The target is bacterial NADH-quinone oxidoreductase subunit C.

Target sequence: MDRCMAGDLLKEAFPEAVLNIEEFRGETSITIDAGKIREVMTFLKENEKLGYDLLLDLAGVDFADRSPRFMIAYLLHSMRFNNRLRIKTTVAEGASVDTVSDIWLAANWMEREVYDLFGIQFNNHPHLKRILLTDDFVGHPLRKDFPVKGADFDQPLQVCLEEER

Starting minibinder: HDERRRELREIKRVFDRLLERLFLYARRFRNSLKNPKNVFRNLLNDAKEDFEMDDEEYRLFRDYFIDAFHYYERIFERLRRQ

All structures and binding effects here are model predictions, and experiments might show otherwise.

The first variant is R4V/L43R. Binder R4 grazes target L105, while L43, on the binder's second helix, packs against target W109 and I131. The pair seems unfavorable to predicted binding. V4 has no steady contact, and the binder shifts. R43 keeps both partners but puts a positive charge near target R112, a plausible source of repulsion.

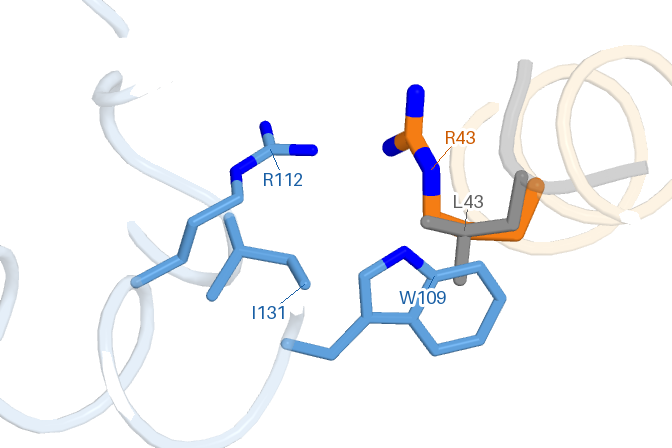
L43R beside target W109, R112 and I131, with the old side chain gray, the new one orange and target residues blue. Each close-up shows one of several predicted models, with close polar atoms joined by dashes; a bond that most other predictions lack is treated as absent in the text.

The starting design remains the parent for F15Y/R30Q/L33E/F51Q. Binder F15 and F51 both rest on target W109, L33 meets target L132 and L133, and R30 brushes target D154. The bottom line is far poorer predicted binding. No reliable pose emerges, but making these hydrophobic contacts more polar is a likely cause.

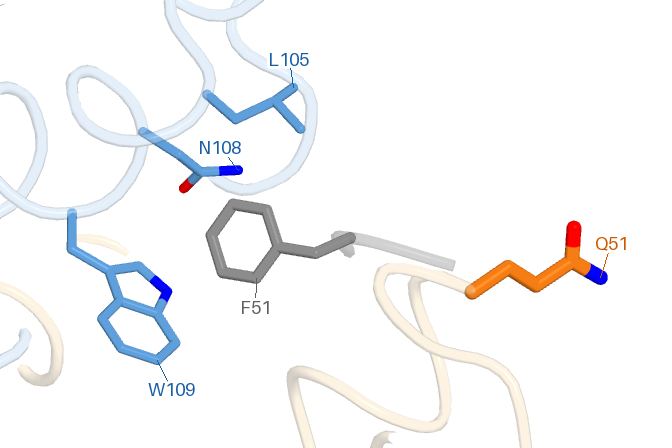
F51Q, laid onto the parent's pose, with target L105, N108 and W109.

In E10D/Y25R/L33F/D46S, binder L33 changes again, along with E10 (lightly touching target L54–L56 and A106), D46 (near target R112 and H127) and Y25 (no steady partner). This variant is predicted to bind less avidly than the parent. R25 reaches target L142 and C160, and F33 keeps the leucine's partners. S46 removes a negative charge near target R112, though no mutation can be singled out.

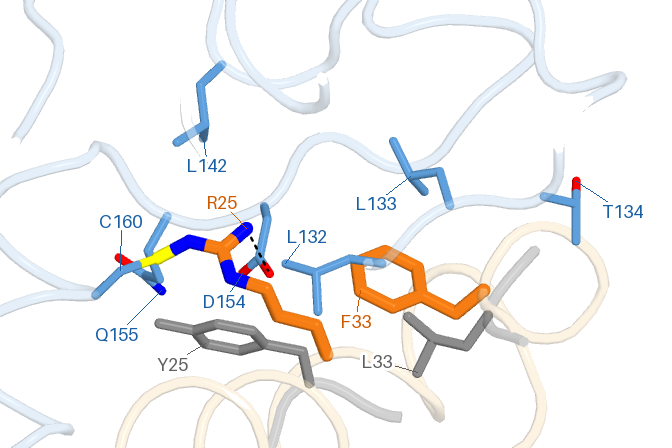
Y25R and L33F, with target residues including L132, L133, L142 and C160.

R30K alters a binder loop residue that only skims target D154. The computed verdict is neutral for binding. K30 packs against that aspartate and keeps the positive charge, which probably explains the tolerance.

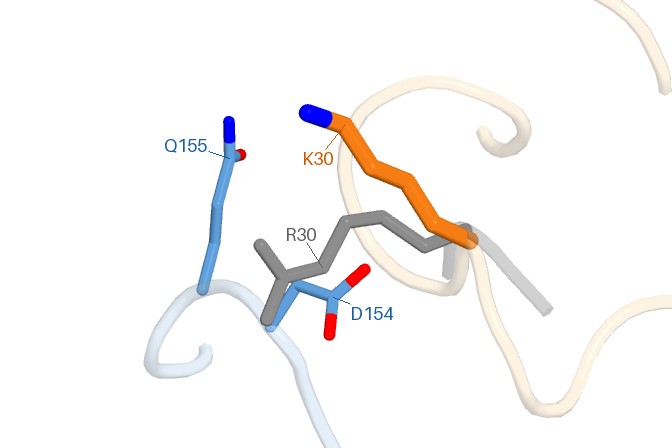
R30K with target D154 and Q155.

E10L replaces the first-helix glutamate that brushes target L54–L56 and A106. The model says interface strength is essentially unchanged. L10 settles against target L54 and L56, a sensible hydrophobic match, but the binder's loop loses some packing, perhaps offsetting the gain.

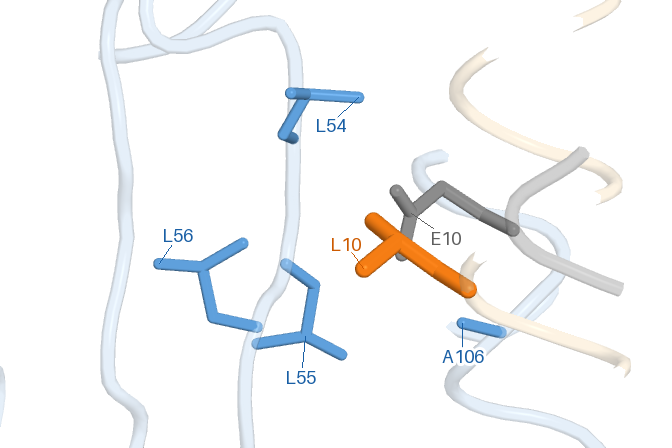
E10L with target L54, L55, L56 and A106.

Next comes I11Q/V14E/L33M/A47R. Binder I11 grazes target L105, V14 packs on target W109 and M110, L33 on target L132 and L133, and A47 on target W109. The call is that predicted binding is sharply down. The model cannot place the binder confidently. Crowding charged side chains around the tryptophan may be responsible.

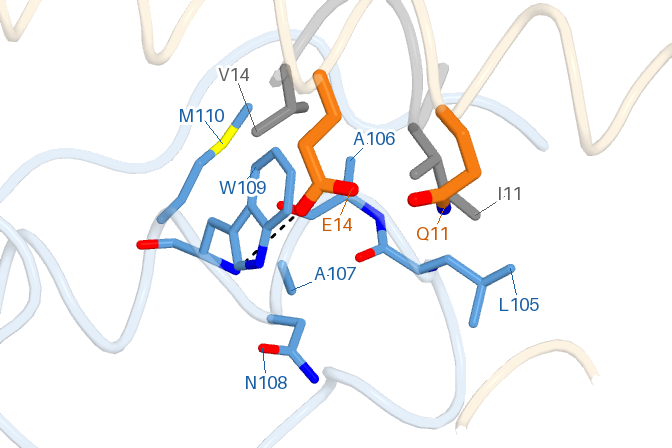
V14E and I11Q with target L105 through M110.

E10L/R21A revisits the glutamate near target L56 and also removes binder R21's salt bridge to target E113. The combination appears inconsequential for predicted binding. L10 packs as before, and A21 just reaches target L132. Since E10L alone is also neutral, the salt bridge looks dispensable.

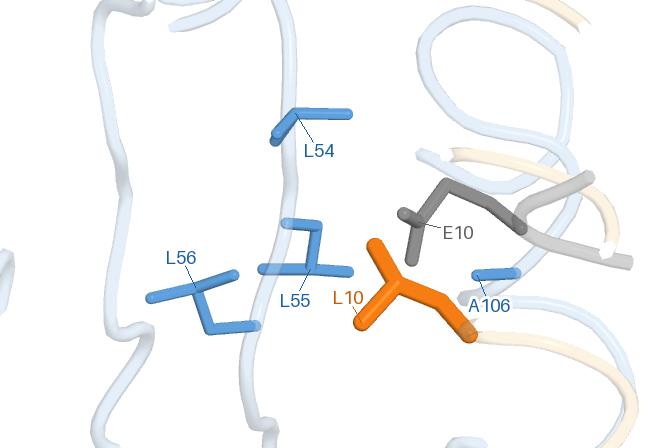
E10L with target L54–L56 and A106.

E7N/R13E changes two first-helix residues: E7 packs on target L105, and R13 lies against target L56, hydrogen-bonding to its backbone. The upshot is poorer predicted binding. N7 hardly reaches the leucine, E13 loses contact, and the pose shifts. Shortening one side chain and reversing the other's charge could both contribute.

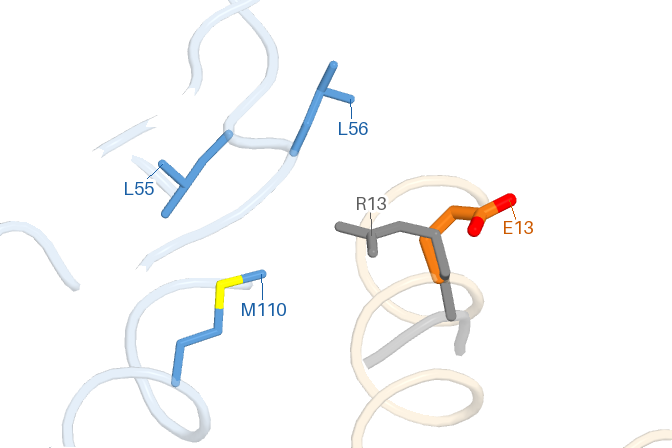
R13E with target L55, L56 and M110.

R13L/F29W replaces the same arginine, plus binder F29, a loop residue on target L133 and P141. This variant is expected to bind about as well as the parent. L13 has no steady partner and W29 keeps only the proline, while binder D50 gains links to target R112 and H127. R13's hydrogen bond can apparently be spared, at least here.

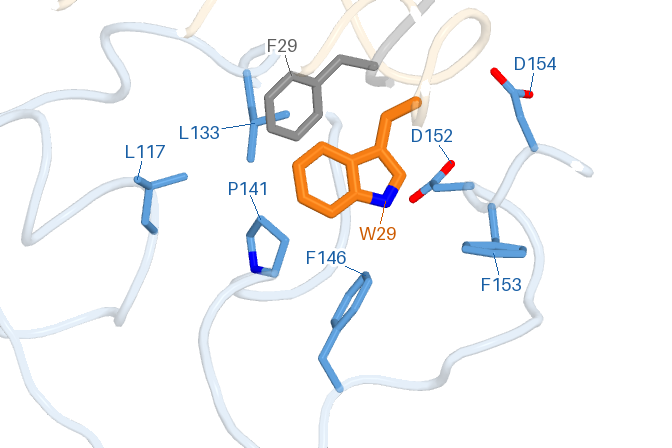
F29W with target residues including L133, P141 and F146.

I11L/L43M swaps hydrophobic side chains at binder I11, which skims target L105, and L43, which packs on target W109 and I131. The model rates the change neutral for binding. L11 only brushes target W109, and M43 touches the old partners loosely, so neither appears to add useful packing.

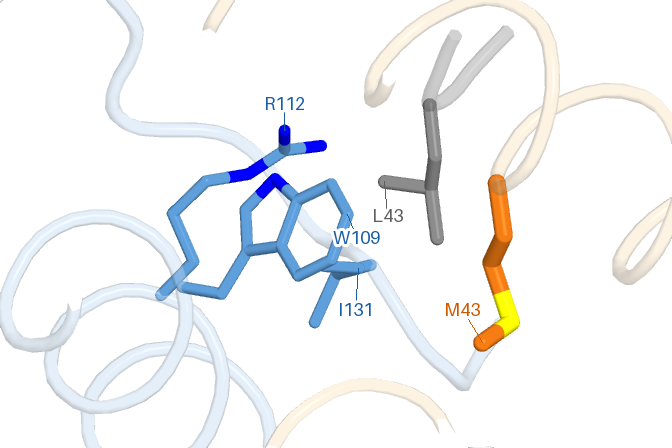
L43M with target W109, R112 and I131.

In E7Y/R21Y/R28Q/R30Q, binder E7 and R21 start out against target L105 and E113 respectively, while R28 and R30 graze target L157 and D154. The model says the interface is greatly weakened, and it finds no dependable pose. Because R21A is tolerated, the lost salt bridge is an unlikely sole cause. Tyrosine bulk may matter.

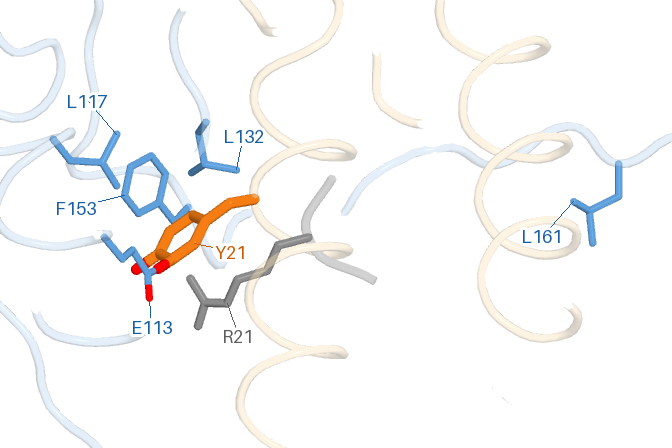
R21Y with target residues including E113, L117 and L132.

Now L43M appears alone, replacing the leucine against target W109 and I131. This time the call is that predicted binding is up. M43 packs on both, and binder F29 gains target F146 and D152, though some other contacts go. Flexible methionine may fit this spot better, a benefit apparently masked when I11L accompanies it. This variant becomes the parent.

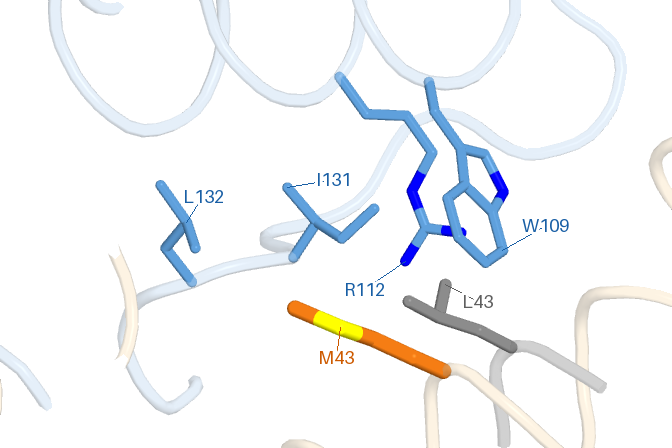
L43M with target W109, R112, I131 and L132.

R27H/D50S pairs binder R27, which has no steady partner, with D50, which now hydrogen-bonds to target W109 and H127 and forms a salt bridge with target R112. The pair looks strongly unfavorable to predicted binding. Neither new residue holds a contact, the pose shifts, and M43 leaves the tryptophan. Losing the aspartate's network is the likelier cause, as serine is shorter and uncharged.

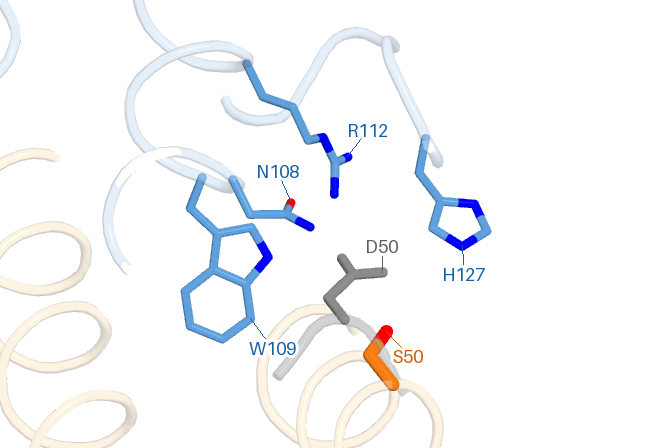
D50S with target N108, W109, R112 and H127.

R27Q/R28N changes that uninvolved arginine and its neighbor R28, which lies on target F153. The net result is poorer predicted binding. Q27 stays out of contact, and N28 barely reaches target D152 and F153. Asparagine may be too short to cover the ring, and it is also a poorer helix former.

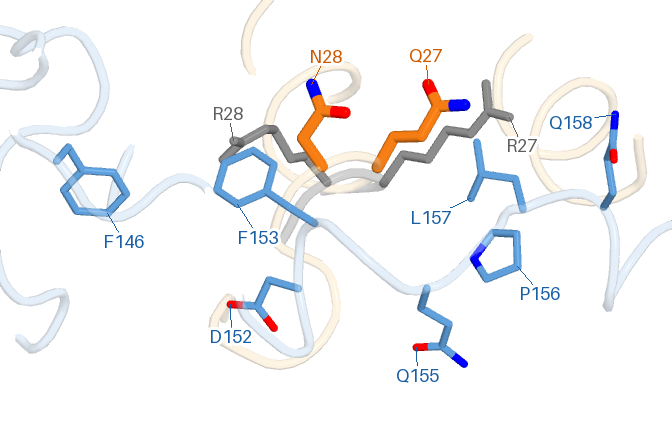
R28N and R27Q with target residues including D152 and F153.

In Y25L/N38K, binder Y25 now sits against target L117 and L132, while N38 has no steady partner. The variant is expected to bind more avidly than the parent, and takes its place. L25 keeps only target L132, and K38 makes no lasting contact. The contacts do not explain the gain, though both new residues suit helices.

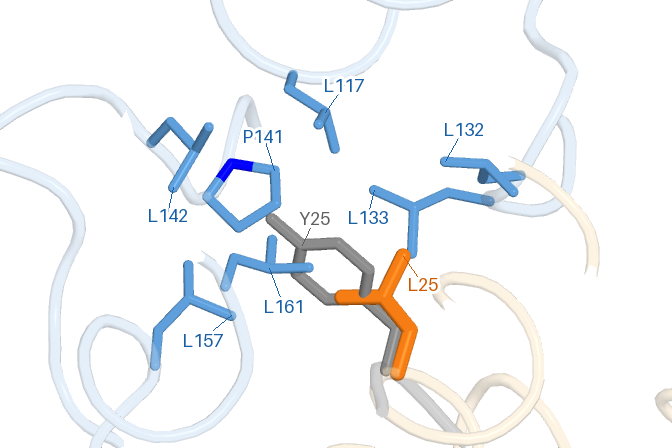
Y25L with target residues including L117, L132 and L133.

E10V/R17G/F29Y/H70D spans the binder. E10 still brushes target L54–L56 and A106, R17 pairs with target D57, F29 nestles among target F137, P141, F146, F153 and L157, and H70 has no steady partner. The computed verdict is stabilizing for binding, making this the new parent. V10 packs on target L56 and A106, and Y29 retains target F137, P141 and F146. G17 and D70 make no steady contact. Valine may seat the first helix better, but the neutral E10L suggests that hydrophobicity alone is not enough, and the credit cannot be divided.

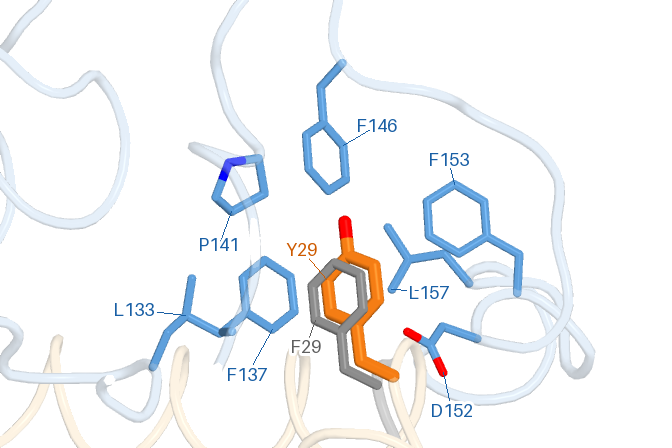
F29Y with target residues including F137, P141 and F146.

F15Q replaces the first-helix phenylalanine lying against target W109. The model says this severely weakens the interface. Q15 has no steady contact, and binder D50 loses its packing on target N108 and W109. The aromatic ring probably both covers the tryptophan and supports the surrounding interface.

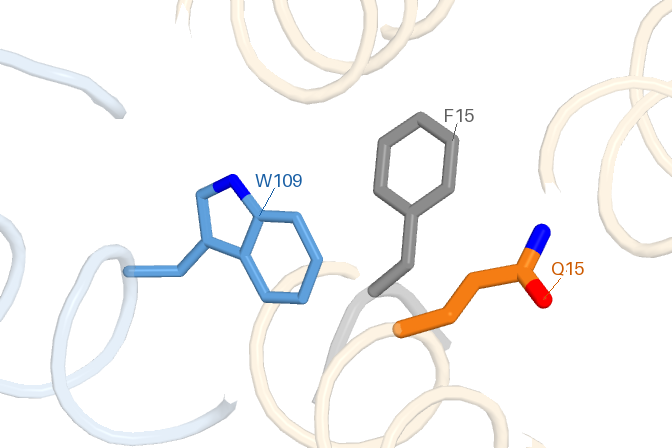
F15Q with target W109.

R13P/R21K alters the arginines that bond to target L56's backbone and target E113's side chain. The call is a steep drop in predicted binding. K21 preserves the salt bridge, but P13 loses contact and the pose shifts. Given the tolerance of R13L, proline's disruption of the helix is a better explanation than the missing hydrogen bond.

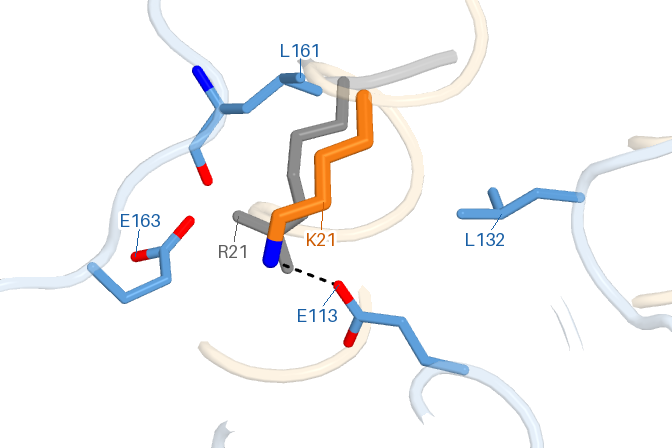
R21K with target E113, L132, L161 and E163.

The best design carries E10V/R17G/Y25L/F29Y/N38K/L43M/H70D. It is predicted to bind far better than the start, with a confidently modelled interface.

Final sequence: HDERRRELRVIKRVFDGLLERLFLLARRYRNSLKNPKKVFRNMLNDAKEDFEMDDEEYRLFRDYFIDAFDYYERIFERLRRQ

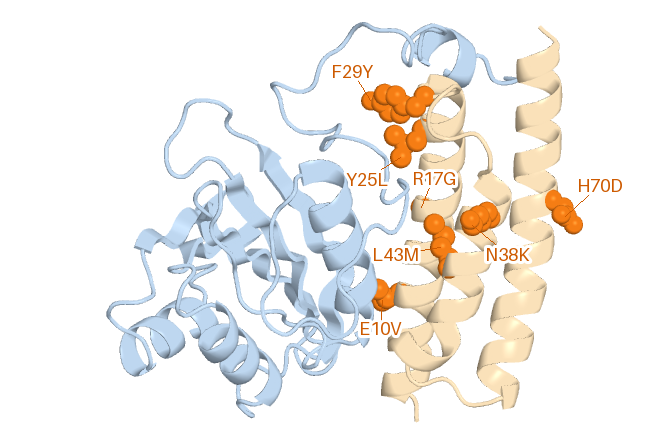
The final complex, with the target pale blue, the binder pale orange and side chains that differ from the start as orange spheres.

The predictions favor a binder that surrounds target W109 with hydrophobic side chains: phenylalanine at binder position 15 and methionine at 43, alongside the retained L18, A47 and F51. At that patch's edge, they favor aspartate at binder 50, engaging target R112 and H127, with D46 nearby. The best design also uses binder V10 against target L56 and A106, leucines at 22 and 25 against target L132, and an aromatic at 29 against target F137, P141 and F146, although these choices are not tested in isolation.

The salt bridges from binder 17 and 21 look expendable. The changes to avoid, judging partly from combined mutations, are polar replacements for the hydrophobic residues around target W109, positive charge beside target R112, a short side chain at binder 28, and proline within the first helix.